The target is ethanolamine utilization protein EutQ from Alphaproteobacteria, possibly a single domain of it: MTSTEKTPPRVARFADLSFAPRFAYPEMCEVTEVAGLADRSELAGGFARFRAAEIPWQVRYDELILVLEGQFSVETPEGVLSAGPRDTIWLPAGTPVTYRAEDALVFYSLQPASWASAEGEA

The starting nanobody, numbered sequentially along its chain: DVQLVESGGGVVQPGGSLRLSCVASGYISKFAFMGWYRQAPGKEREKVAHIFAVGYKNYADSAKGRFTISRDESKNTVYLQMNSLRPEDTAAYYCRAVRFPSERAYWGQGTLVTVSS

The two are predicted to dock like this:
């Protein structure tokens, strides 16, 4: 595999996206990745929709979150990060978080796209 | 493939203590977090405490100051020390672990705690 094997440039039309549940929290969060490891990309990005969500996680990657709709917050050991539309949240790898939202849509981007392969193939 | 088995539940008087254990059949280091949830009859399941891979701990308001979550990686076990127990703590207590949000969470079968005079 080489960098020349990346998928071609494209548009992901939001109206055509299919969200799938996050099976650890199927009633709280749905996601659709628009680019990532399948493209041989170093980064991954996509959309996440949250409904009545309280989702603990420890990020395994560097992450930027852009809020598109609603109010979105991230509880961290240093405090609660609250954001509305057009705000961004930065989360470095290793941060323990609890994502919270009643009804929010975000775009996330993370690096490395291969984070699950490096940690979770075993 | 990973199984979680809780133990340590029982009947105790108000003001008493119990220590719950959750033994995993695999290495607990692979989980992003583990935690305890409880469900009283007729109520929804609710968070009690979480412990993250890096050791950070998070508690529900009802547990703060009375309960302590901890882990022993050498025994693949997570504990919940419950002190100053009250009748409203009566519930089935479940261990939960998550490796990736894209996968279903692992749940134990539960252990019953009854606090009654």

Every structure and binding effect described here is inferred by computation, and none has been measured.

What happens if we swap Val54 to Asn in the binder's CDR2? The valine rests against target Gln58 and Pro96, and its backbone hydrogen-bonds to that glutamine.

Prediction: The mutant greatly underperforms in silico, so the starting design remains the current lead. No reliable binding pose emerges. A polar amide is probably a poor partner for the nonpolar proline ring.

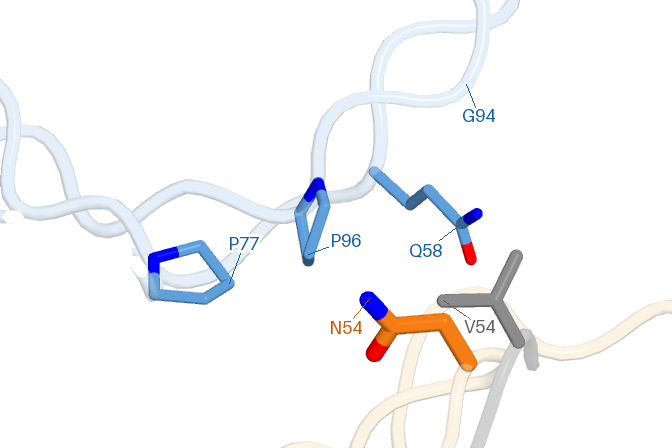
Val54 to Asn, with the old side chain in gray, the new one in orange, and target Gln58, Pro77, Gly94 and Pro96 in blue. Dashes in these pictures mark polar contacts in a single prediction; the description keeps to bonds found in a majority of the models.

What about Phe52 to His? This CDR2 phenylalanine lies against target Pro56, Trp57 and Pro96.

Prediction: It underperforms by a wide margin, and its placement is uncertain. Histidine is still aromatic, but may be too small and polar for this hydrophobic patch.

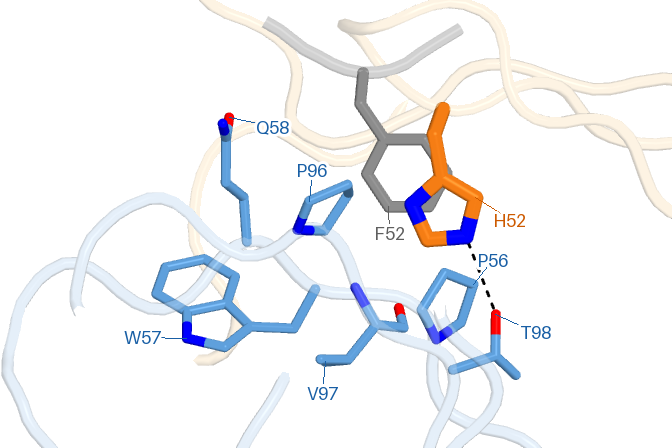
Phe52 to His, beside target Pro56, Trp57 and Pro96.

How does Tyr56 to Asn fare? The tyrosine, also in CDR2, contacts target Pro77 and Pro96.

Prediction: This mutant falls far below the current lead in silico, with no dependable pose. Prolines pack well against aromatic faces, which asparagine cannot offer.

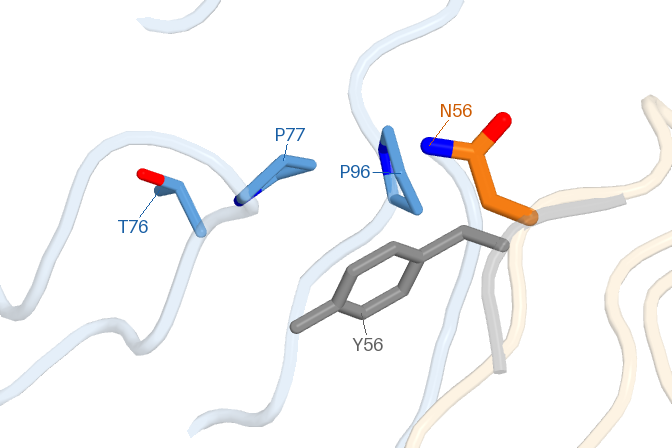
Tyr56 to Asn, near target Thr76, Pro77 and Pro96.

Suppose we combine Lys30 to Ser in CDR1 with Arg99 to Gly in CDR3? The lysine only grazes target Arg60, and the arginine brushes target Trp57, Gly120 and Ala122.

Prediction: The pair underperforms. Ser30 hydrogen-bonds to the backbone of target Gly120 and touches Glu121, while Gly99 makes little contact. Binder Arg96 gains a hydrogen bond to target Tyr25, but both it and binder Pro101 lose theirs to target Ala24. Glycine may loosen CDR3, though the two swaps cannot be judged separately.

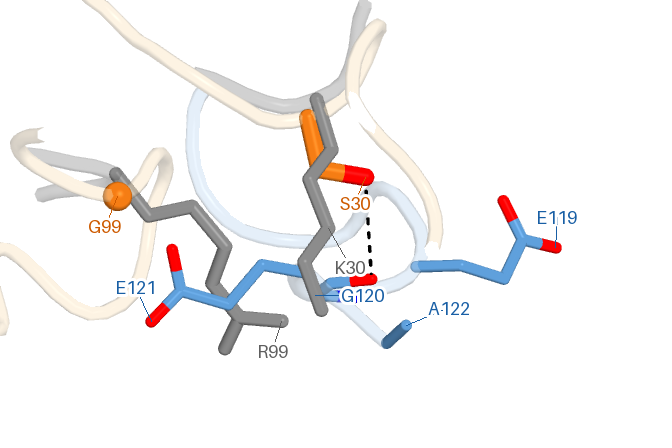
Lys30 to Ser and Arg99 to Gly, with target Glu119, Gly120, Glu121 and Ala122.

What follows from Ala32 to Val? This CDR1 alanine sits against target Trp57.

Prediction: The mutant underperforms heavily in silico and cannot be placed with confidence. There may be too little room beside the tryptophan for a branched side chain.

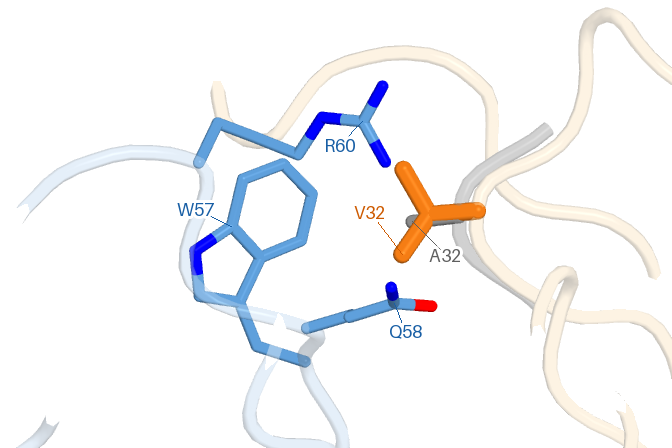
Ala32 to Val, next to target Trp57, Gln58 and Arg60.

What if CDR3 takes both Arg96 to Trp and Phe100 to Leu? The arginine hydrogen-bonds to the backbone of target Ala24 and leans on Tyr25, while the phenylalanine meets target Trp115, Ala116 and Gly120.

Prediction: Together they greatly underperform, leaving no trustworthy pose. Losing the arginine's hydrogen bond, losing the phenyl ring, or both could be responsible.

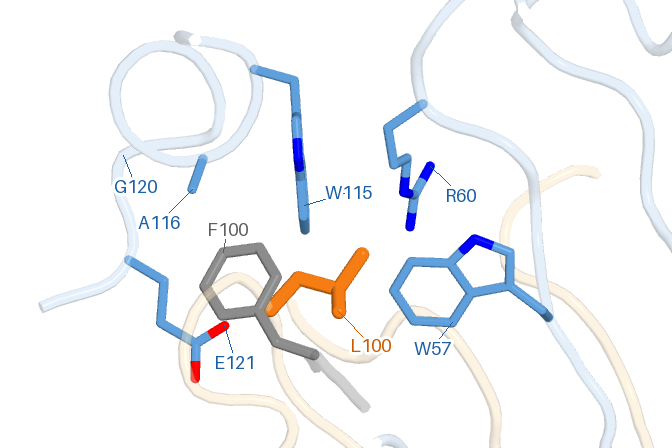
Phe100 to Leu, among target Trp57, Arg60, Trp115 and Ala116.

Back in CDR1, what does Ala32 to Arg do where a methyl group touches target Trp57?

Prediction: The current lead far outperforms this mutant, whose binding geometry is unresolved. Valine and arginine differ in chemistry but are both larger than alanine, which suggests a size limit.

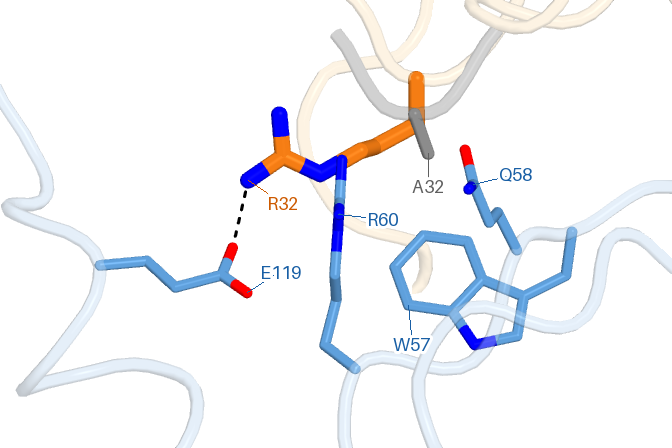
Ala32 to Arg, with target Trp57, Gln58, Arg60 and Glu119.

And its CDR1 neighbor, Phe33 to Met? The ring contacts target Tyr25 and Pro56.

Prediction: In silico, it underperforms severely, without a convincing pose. Methionine is hydrophobic too, so the ring's flat, rigid shape may be what matters.

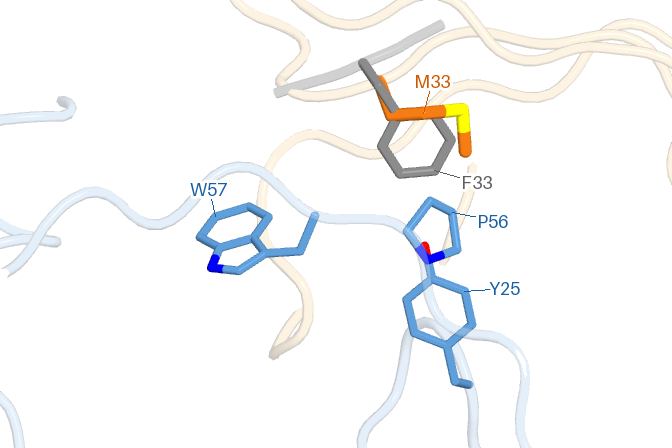
Phe33 to Met, beside target Tyr25, Pro56 and Trp57.

What comes of pairing Tyr56 to Arg with Pro101 to Arg? The tyrosine covers target Pro77 and Pro96. The CDR3 proline touches target Trp57 and has backbone hydrogen bonding with target Phe23 and Ala24.

Prediction: The double mutant greatly underperforms, and no pose is credible. Long, charged side chains may suit neither the target's prolines nor the shape of CDR3, but the blame cannot be divided.

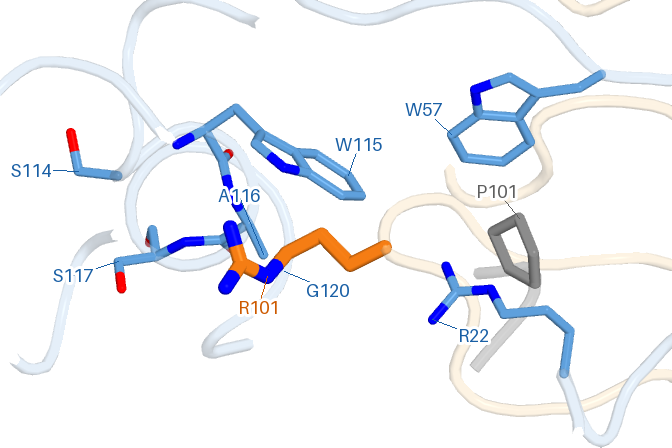
Pro101 to Arg, with the mutant laid onto the earlier design's pose, near target Arg22, Trp57 and Trp115.

How about Tyr56 to Phe, which removes the hydroxyl from the ring lying on target Pro77 and Pro96?

Prediction: It underperforms in silico, though less steeply than asparagine did. The pose is again uncertain. Both ring and hydroxyl seem to count, although the contacts do not explain the hydroxyl's role.

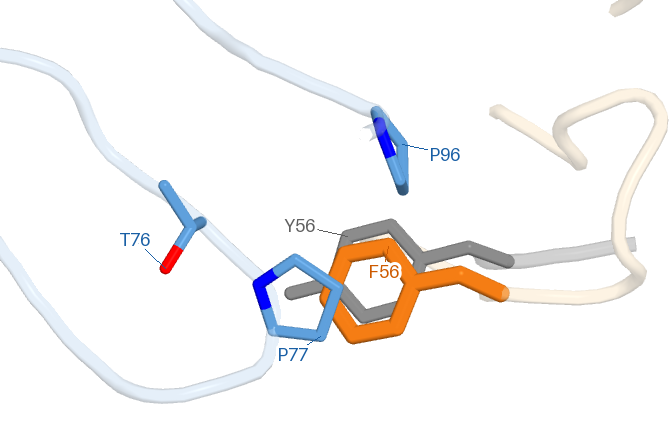
Tyr56 to Phe, near target Thr76, Pro77 and Pro96.

What do Phe52 to Leu and Tyr56 to Leu do together? Between them, these CDR2 rings cover target Pro56, Trp57, Pro77 and Pro96.

Prediction: The mutant underperforms by a large margin and lacks a reliable pose. As with the single swaps at these positions, the likely loss is broad, nonpolar aromatic surface.

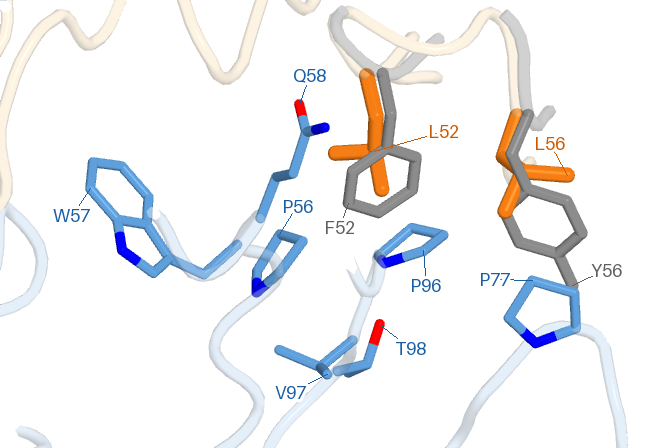
Phe52 to Leu and Tyr56 to Leu, with target Pro56, Trp57, Pro77 and Pro96.

Suppose we make Lys30 to Arg in CDR1 and Glu103 to Gln in CDR3? The lysine skims target Arg60, and the glutamate's backbone hydrogen-bonds to that of target Ala24.

Prediction: This mutant outperforms the starting design in silico and becomes the current lead, carrying both swaps forward. Arg30 hydrogen-bonds to the backbone of target Ala122, and Gln103 lies against target Trp57. Binder Phe100 shifts from target Trp115 to Trp57, Gln58 and Arg60. The salt bridge from binder Lys47 to target Glu54 is lost, as is the bond from binder Arg96 to target Ala24. Arginine's reach may help, or a neutral amide may sit more easily beside tryptophan, but neither swap is tested alone.

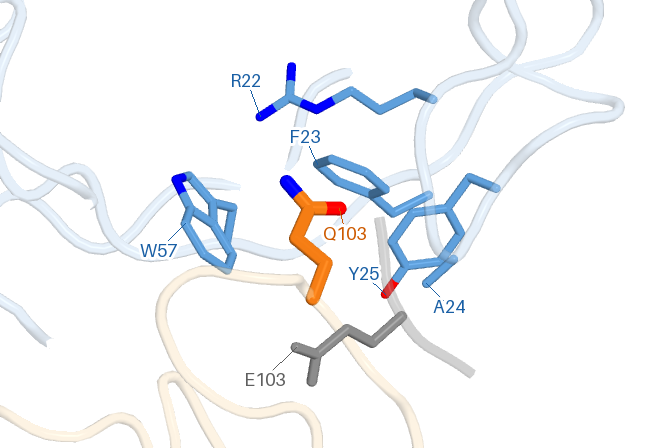
Glu103 to Gln, with the old binder laid onto the new pose, near target Arg22, Phe23, Ala24 and Trp57.

What does Phe100 to Val do, now that this CDR3 ring rests on target Trp57, Gln58 and Arg60?

Prediction: It underperforms the current lead. Valine still reaches target Trp57 and Arg60 but not Gln58, so it probably fills the site less completely.

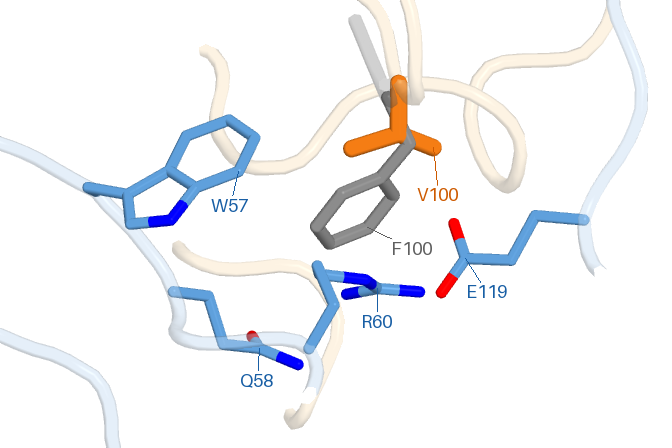
Phe100 to Val, among target Trp57, Gln58, Arg60 and Glu119.

What about Pro101 to Ala? In the current lead, this CDR3 proline contacts target Trp115, Ala116, Glu119 and Glu121.

Prediction: Alanine outperforms proline in silico, and this mutant takes over as the current lead. Its backbone hydrogen-bonds to target Glu119. Binder Val98 gains contact with target Ala24, while binder Gln103 meets target Arg22 and hydrogen-bonds to the backbone of target Phe23. Replacing proline frees a backbone NH and removes a constraint, which may let the loop settle.

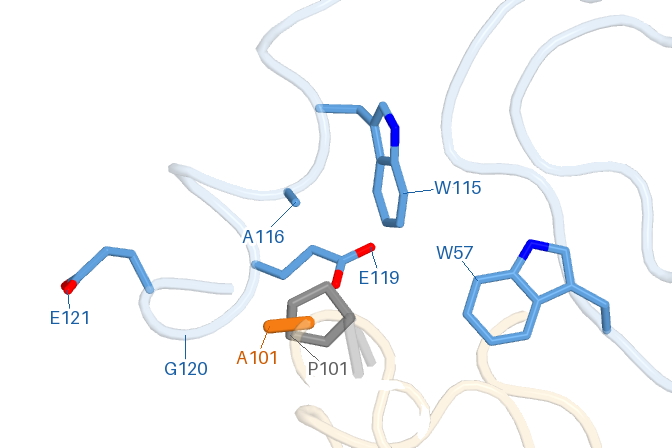
Pro101 to Ala, beside target Trp115, Ala116, Glu119 and Glu121.

How does Ala101 to Lys fare, given the alanine's backbone bond to target Glu119?

Prediction: It performs about level with the current lead, so alanine stays. Lys101 touches target Ala116 and Glu121, with its backbone now bonded to the latter, and binder Arg99 gains a salt bridge to the same glutamate. Having a backbone NH here may matter more than side-chain size.

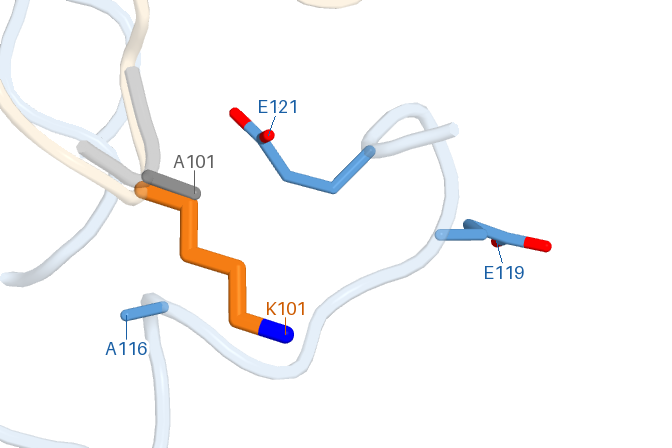
Ala101 to Lys, with target Ala116, Glu119 and Glu121.

What happens with Phe100 to Gln? The ring now touches target Trp57, Gln58, Arg60 and Glu119.

Prediction: The mutant greatly underperforms in silico. Gln100 contacts target Trp57, Arg60 and Trp115 and hydrogen-bonds to the backbone of target Gln58. Binder Tyr37 and Arg99 gain polar contacts with target Tyr25 and Glu121, respectively, but binder Gln103 loses its backbone bond to target Ala24. The new polar contacts apparently cannot make up for that bond and the aromatic packing.

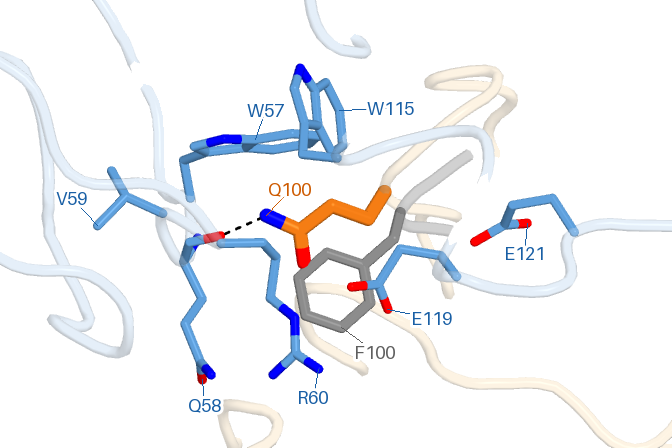
Phe100 to Gln, among target Trp57, Gln58, Arg60 and Trp115.

The best design overall carries Lys30 to Arg, Pro101 to Ala and Glu103 to Gln. It far outperforms the start in silico, and its interface is predicted with moderate confidence.

Its sequence: DVQLVESGGGVVQPGGSLRLSCVASGYISRFAFMGWYRQAPGKEREKVAHIFAVGYKNYADSAKGRFTISRDESKNTVYLQMNSLRPEDTAAYYCRAVRFASQRAYWGQGTLVTVSS

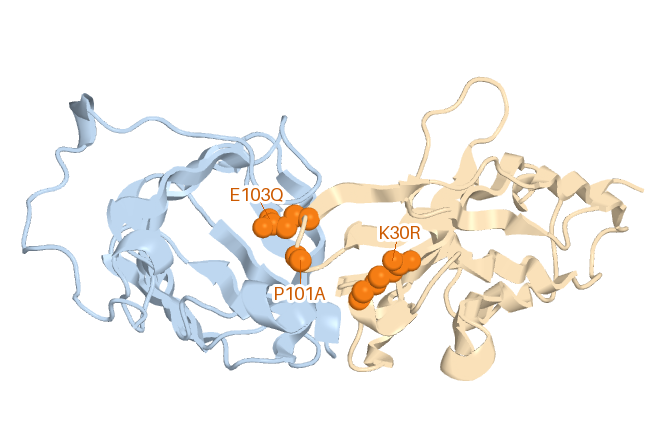
The whole final complex, with the target in pale blue, the binder in pale orange, and side chains that differ from the start as orange spheres.

So what does EutQ want from a binder? The predictions favor aromatic rings over its prolines: binder Phe33 on target Pro56, binder Phe52 across target Pro56, Trp57 and Pro96, and binder Tyr56 on target Pro77 and Pro96. They also favor a small Ala32 beside target Trp57 and a nonpolar Val54, whose backbone joins that of binder Ala53 in bonding to target Gln58.

In CDR3, they favor an aromatic Phe100 against target Trp57, Gln58 and Arg60, and alanine or lysine over proline at 101, where the backbone can bond to a target glutamate. Binder Arg96 and Val98 hold target Tyr25 and Ala24. Neutral Gln103, favored in combination with binder Arg30, engages target Arg22 through Ala24 as well as Trp57.

The predictions argue against enlarging binder position 32, putting polar side chains at 52, 54 or 100, and replacing the interface aromatics, even with other hydrophobic residues.